# Tuning a nanobody against a bacterial FeS cluster biogenesis domain-containing protein

Target sequence: MSIEEVEKQIQVINTYLSKCLWMDFEFIRMDGGDIVIAGRIDTSYDEFAINIEFGTPFYISSLLSWHLDDSKLFIKLIVGEEKQKIDDEYQIEKGNYIFTINAEGFGTAPIVIASKNIKVEIVNQNPF

Starting nanobody (VHH): EVQLVESGGGVVQPGRSLRLSCAASGFTDSDHYMHWVRQAPGKGLEWIGNIYLSGITNYNPSLKSLVTISRDDSTNTLYLQMNSLRAEDTAIYYCAREDLSLLSLDYLEPDASWGKGTLVTVSS

The site has two parts. On the target's N-terminal helix, Glu7 hydrogen-bonds with binder Tyr33 (CDR1), Leu53 and Ser54 (CDR2), while Gln11 pairs with binder Asn58. Alongside, CDR3 follows the target's Leu73 to Glu82 stretch, where binder Arg97 forms a salt bridge with Glu81.

Numbering is sequential along each chain, with no antibody scheme. All structures and binding effects here are model predictions, so experiments could disagree.

## Trial 1: Y52K/Y107D

Put simply, Y52K/Y107D is predicted to make this binder stick much less tightly, so the starting design remains the parent. In CDR2, Tyr52 rests against target Glu7, while Tyr107 in CDR3 has no steady partner. The variant cannot be placed reliably on the target. Lysine might seem a natural match for glutamate, but it may be a poor substitute for the ring's flat surface. Either change could be responsible.

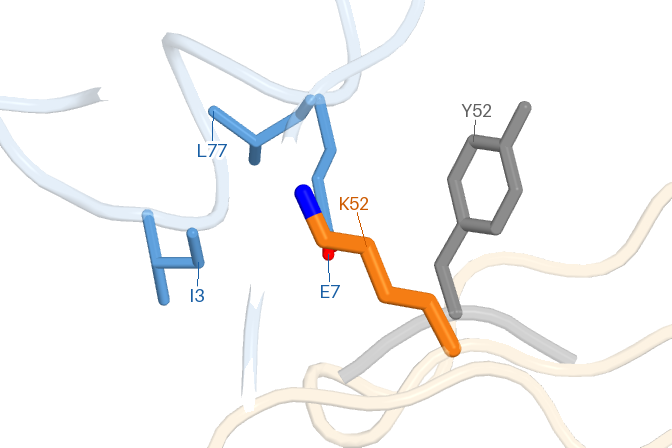
Y52K laid onto the parent's pose, with the old side chain gray, the new one orange, and target Ile3, Glu7 and Leu77 blue. Dashes in these pictures mark polar contacts in a single prediction; the description keeps to bonds found in a majority of the models.

## Trial 2: P110M

With P110M, the binder is predicted to hold the target more firmly, and this becomes the parent. Neither side chain at this CDR3 position makes steady target contact, but the pose shifts. Binder Thr57, Ser104 and Leu105 gain backbone hydrogen bonds to target Gln11, Lys76 and Leu73, respectively, while binder Asp99 lets go of Val79 and Gly80. Removing proline's backbone constraint may let the loop settle differently.

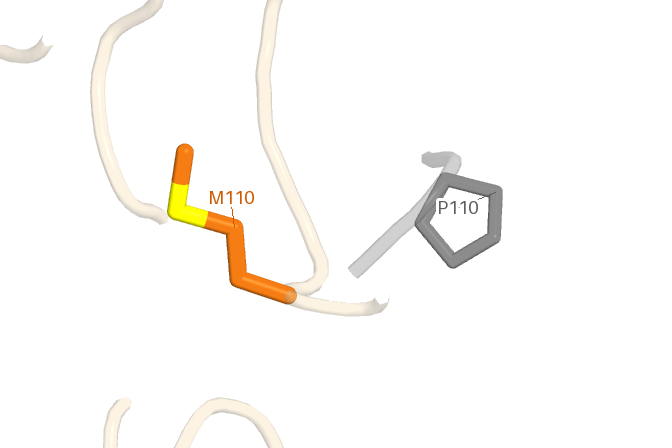
P110M, with the old binder laid onto the new pose and no target residue close enough to draw.

## Trial 3: S101I

Let's talk about S101I. It hurts predicted binding and is dropped. In the parent's CDR3, Ser101 sits against target Ile78, whereas isoleucine finds no lasting contact. The backbone bonds from binder Ser104 and Leu105 also disappear, suggesting that the branched side chain disturbs the loop's fit.

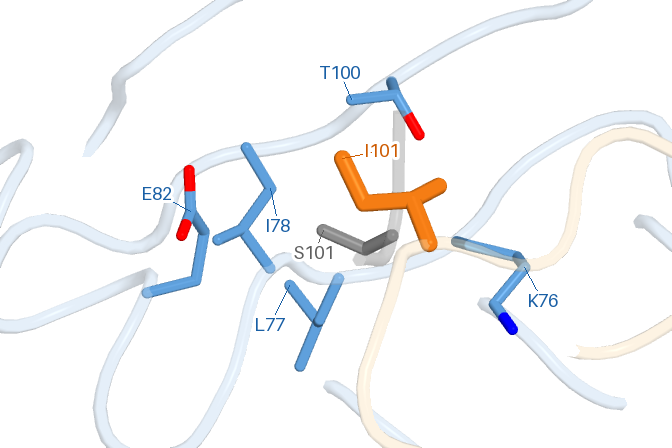
S101I with target Lys76, Leu77, Ile78, Glu82 and Thr100.

## Trial 4: D31V

Put simply, D31V makes the modelled binder stick far less tightly, so Asp31 stays. This CDR1 residue shares a backbone-to-backbone hydrogen bond with target Gly80. Valine leans on target Val79 instead, the pose shifts, and binder Ser104 and Leu105 lose their backbone bonds. The new hydrophobic contact apparently cannot pay for that rearrangement.

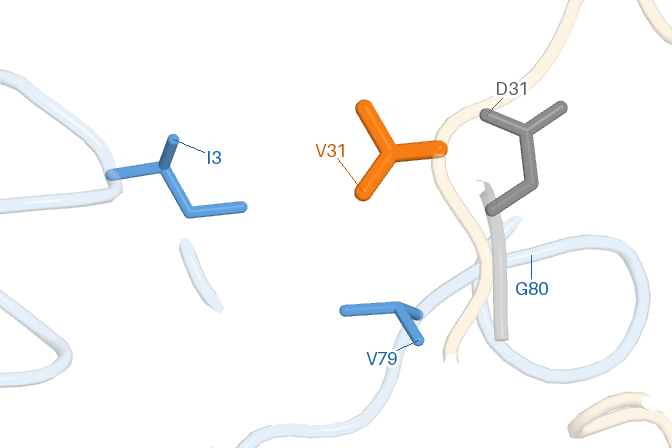
D31V with target Ile3, Val79 and Gly80.

## Trial 5: S54Y

With S54Y, the binder is expected to hold the target far less firmly, and the parent stands. Ser54 in CDR2 tucks against target Glu4 and hydrogen-bonds to Glu7 through both backbone and side chain. The tyrosine variant has no dependable binding position. Tyrosine keeps a hydroxyl, but probably carries it too far out, on a ring too large for this spot.

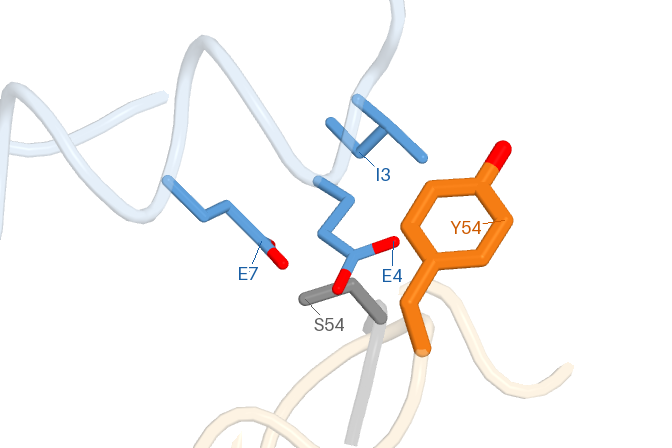
S54Y laid onto the parent's pose, with target Ile3, Glu4 and Glu7.

## Trial 6: S54K

Let's talk about S54K. It badly hurts predicted binding and is discarded. A positive charge near target Glu4 and Glu7 looks attractive, yet no convincing complex emerges. Since tyrosine fares poorly too, the likely requirement is serine's small size and short hydrogen-bonding reach.

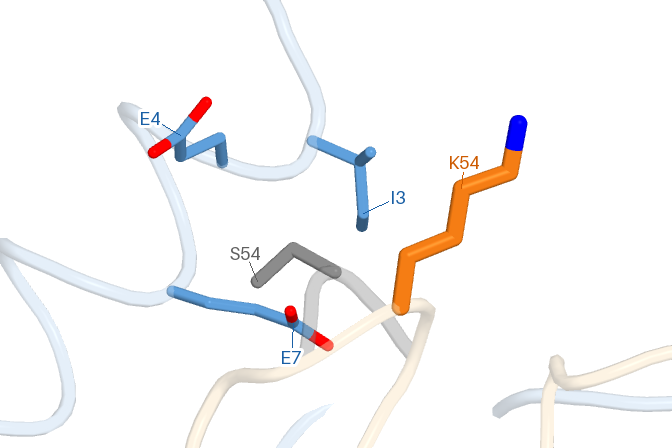
S54K laid onto the parent's pose, with target Ile3, Glu4 and Glu7.

## Trial 7: Y33K/E98D

Put simply, Y33K/E98D is predicted to loosen binding greatly, and neither change is kept. Binder Tyr33 hydrogen-bonds to target Glu7 and touches Val79, linking both parts of the site. Glu98 in CDR3 forms a salt bridge with target Lys76. The variant's placement is uncertain. Lysine lacks the ring and aspartate shortens the acid's reach, so either could contribute.

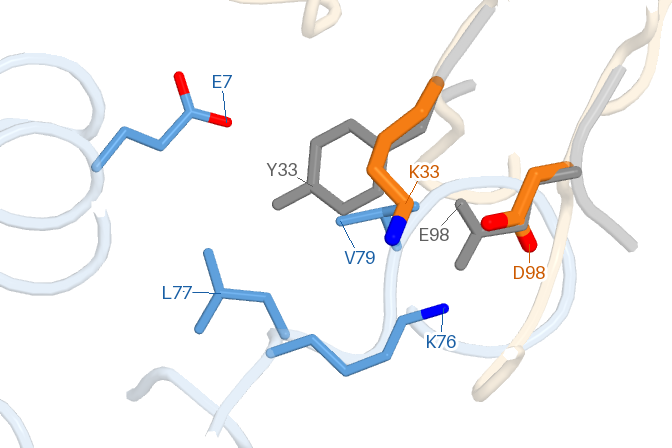
Y33K/E98D laid onto the parent's pose, with target Glu7, Lys76, Leu77 and Val79.

## Trial 8: N58Y

With N58Y, the binder's computed hold is much weaker, so Asn58 stays. Its hydrogen bond from CDR2 to target Gln11 gives way to a tyrosine that only grazes Gln11, Asn14, Thr15 and Ser18. In the shifted pose, binder Tyr52 reaches Gln11, but the Ser104 and Leu105 backbone bonds are lost. A compact polar group seems to suit this helix face better.

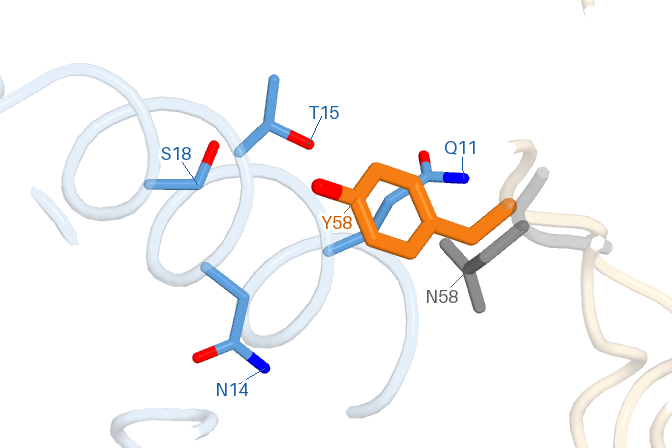
N58Y with target Gln11, Asn14, Thr15 and Ser18.

## Trial 9: L105K

Let's talk about L105K. It sharply reduces predicted binding and is dropped. Leu105 in CDR3 nestles against target Lys72, Asn102 and Ala109, with its backbone bonded to that of Leu73. The lysine variant yields no trustworthy pose. Losing hydrophobic packing is a plausible cause, perhaps compounded by repulsion from target Lys72 and Lys76.

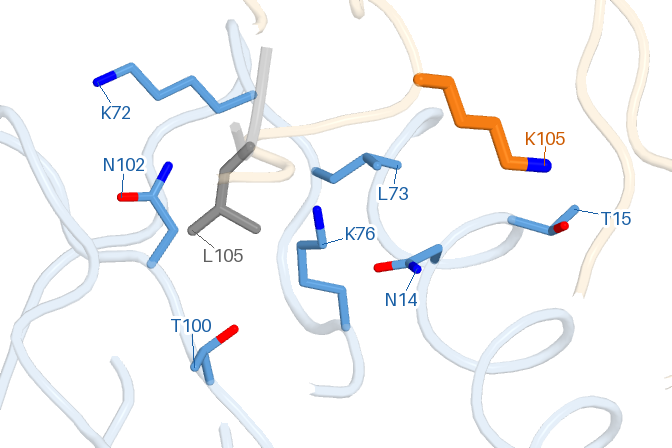
L105K laid onto the parent's pose, with target residues including Lys72, Leu73, Lys76 and Asn102.

## Trial 10: Y33M/L105Q

Put simply, Y33M/L105Q is expected to make the binder stick far less tightly, leaving the parent in place. The nanobody adopts a different pose. Met33 lies against target Glu7 and Lys8 and makes a backbone bond to Gln11, without tyrosine's Glu7 hydrogen bond or Val79 contact. Gln105 leaves leucine's patch for target Glu121. Both changes remove plausible anchors, and their effects cannot be separated.

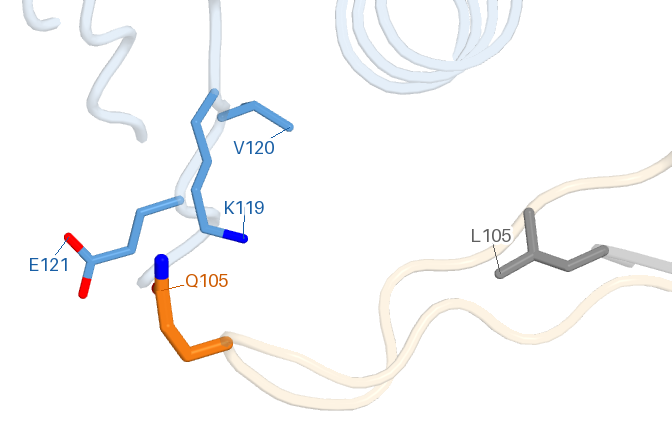
L105Q, with the old binder laid onto the new pose beside target Lys119, Val120 and Glu121.

## Trial 11: L103F

With L103F, the binder is predicted to hold the target about as firmly as before, and the parent is retained. Leu103 in CDR3 only brushes target Thr108, while phenylalanine settles against Ala109. Binder Leu105 gains packing against target Leu73 but loses its Ala109 contact and, like Ser104, its backbone bond. Gains and losses appear to cancel.

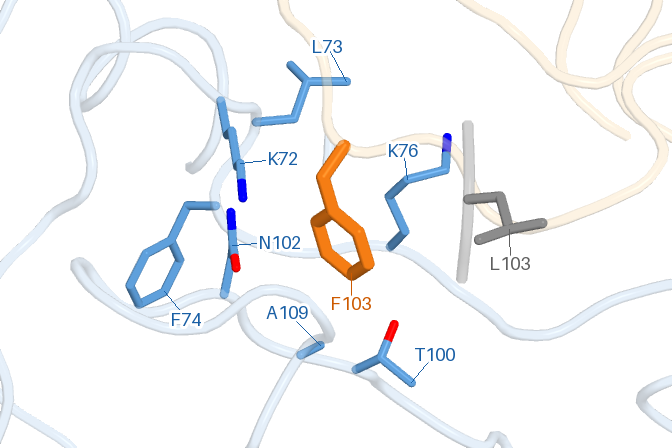
L103F, with the old binder laid onto the new pose and target residues including Leu73, Lys76 and Ala109.

## Trial 12: S54R/S104Y

Let's talk about S54R/S104Y. It hurts modelled binding severely, and both serines stay. In the parent, Ser54 bonds to target Glu7, and the backbone of CDR3's Ser104 bonds to target Lys76. The variant has no well-defined pose. That fits the other large replacements at position 54, although S104Y may do harm too.

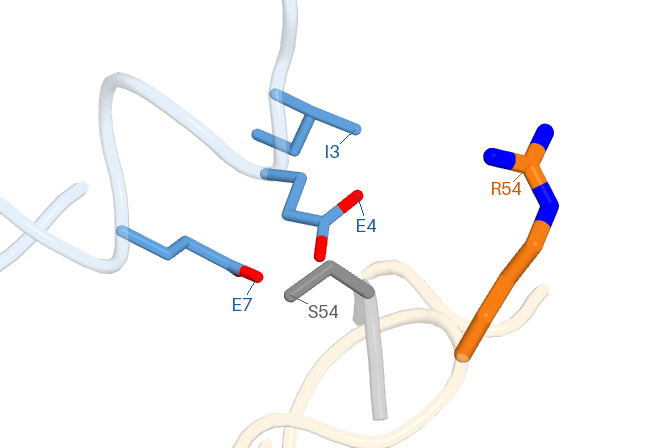
S54R laid onto the parent's pose, with target Ile3, Glu4 and Glu7.

## Trial 13: L100S/L105F

Put simply, L100S/L105F is predicted to make this binder stick more tightly, and both CDR3 changes enter the parent. Leu100 leans on target Glu82. Serine keeps that contact, touches Val79 and hydrogen-bonds to its backbone.

Phe105 preserves leucine's backbone bond to target Leu73 and its contacts with Lys72 and Asn102. It gives up Ala109 but spreads across Leu73, Phe74, Lys76, Thr100 and Ile101. Nearby, binder Ser101 gains a backbone bond to target Lys76, and binder Leu102 engages Ile86 and Thr100. A small hydroxyl plausibly suits exposed backbone, and a ring suits the broad patch, but neither change is tested alone.

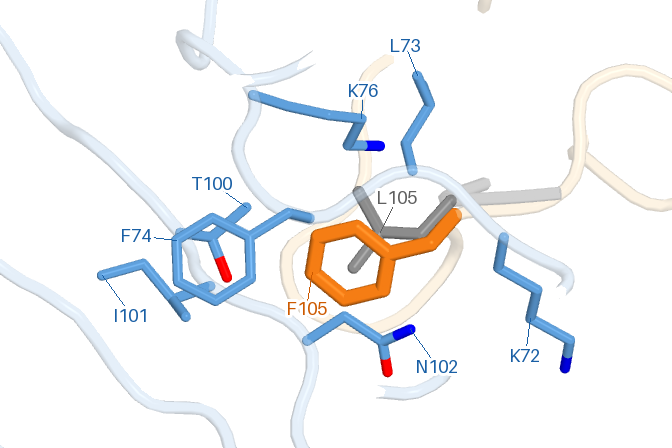
L105F with target Lys72, Leu73, Phe74, Lys76, Thr100, Ile101 and Asn102.

## Trial 14: L53K

With L53K, the binder's predicted hold is far weaker, so Leu53 stays. This CDR2 residue meets target Val79 with its side chain and Glu7 with a backbone hydrogen bond. The lysine variant cannot be positioned with any certainty. Lysine could offer the same backbone bond, so the likelier problem is putting a charge against a hydrophobic surface.

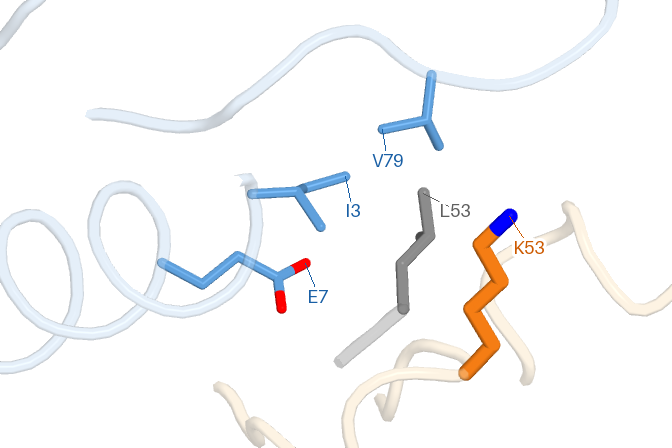
L53K with target Ile3, Glu7 and Val79.

## Trial 15: D111L

Let's talk about D111L. It helps predicted binding and is carried forward. Neither residue at this CDR3 position contacts the target steadily. Elsewhere, binder His32, Tyr33 and Leu53 gain packing against target Glu81, Glu7 and Ile3, respectively. Binder Glu98 and Ser101 lose their links to target Lys76, and Leu102 leaves Ile78. The effect looks indirect, and these contacts do not clearly explain it.

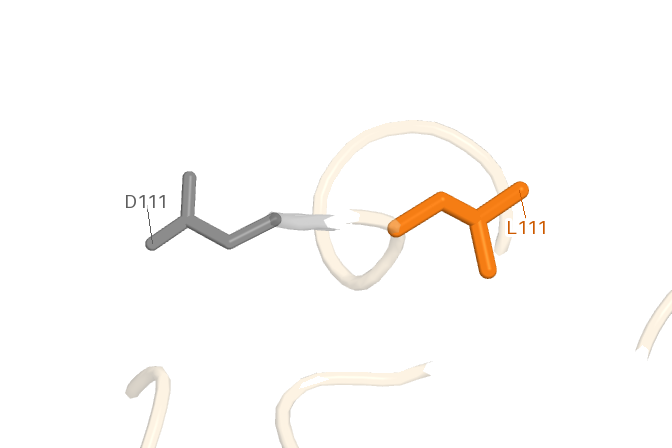
D111L, with no target residue close enough to draw.

## What this target wants from a binder

The best design carries L100S/L105F/P110M/D111L. Its predicted binding is far better than the start's, and its interface is modelled with confidence.

Final sequence: EVQLVESGGGVVQPGRSLRLSCAASGFTDSDHYMHWVRQAPGKGLEWIGNIYLSGITNYNPSLKSLVTISRDDSTNTLYLQMNSLRAEDTAIYYCAREDSSLLSFDYLEMLASWGKGTLVTVSS

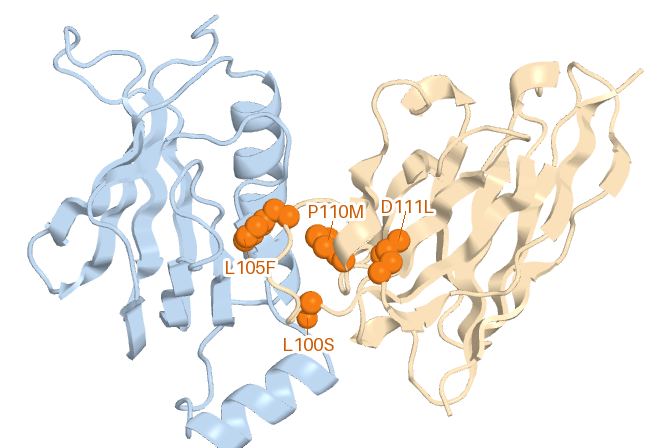
The final complex, with the target pale blue, the binder pale orange, and side chains that differ from the start as orange spheres.

At the target's N-terminal helix, the predictions favor compact hydrogen-bonding residues: binder Ser54 for Glu7 and Asn58 for Gln11. They also favor hydrophobic Leu53 against target Ile3 and Val79, and Asp31 with its backbone paired to target Gly80. The aromatic Tyr33 and Tyr52 look worth keeping, though both are altered only alongside other changes.

Along CDR3, the favored combination is a small polar residue at 100, beside the target's Val79 backbone, and an aromatic one at 105, against the patch around target Leu73 and Asn102. The backbones of binder residues 104 and 105 fasten the loop to Lys76 and Leu73, while Arg97, never varied, pairs with target Glu81. Met110 and Leu111 are preferred over proline and aspartate, probably for indirect reasons, although Met110 does touch target Leu73 and Lys76 in the final complex.

The predictions argue against bulk at binder positions 54 and 58, valine at 31, isoleucine at 101, and lysine at 53 or 105. Above all, an acidic target helix is not reason enough to add positive charge: every variant placing lysine or arginine beside Glu7 is predicted to bind much worse.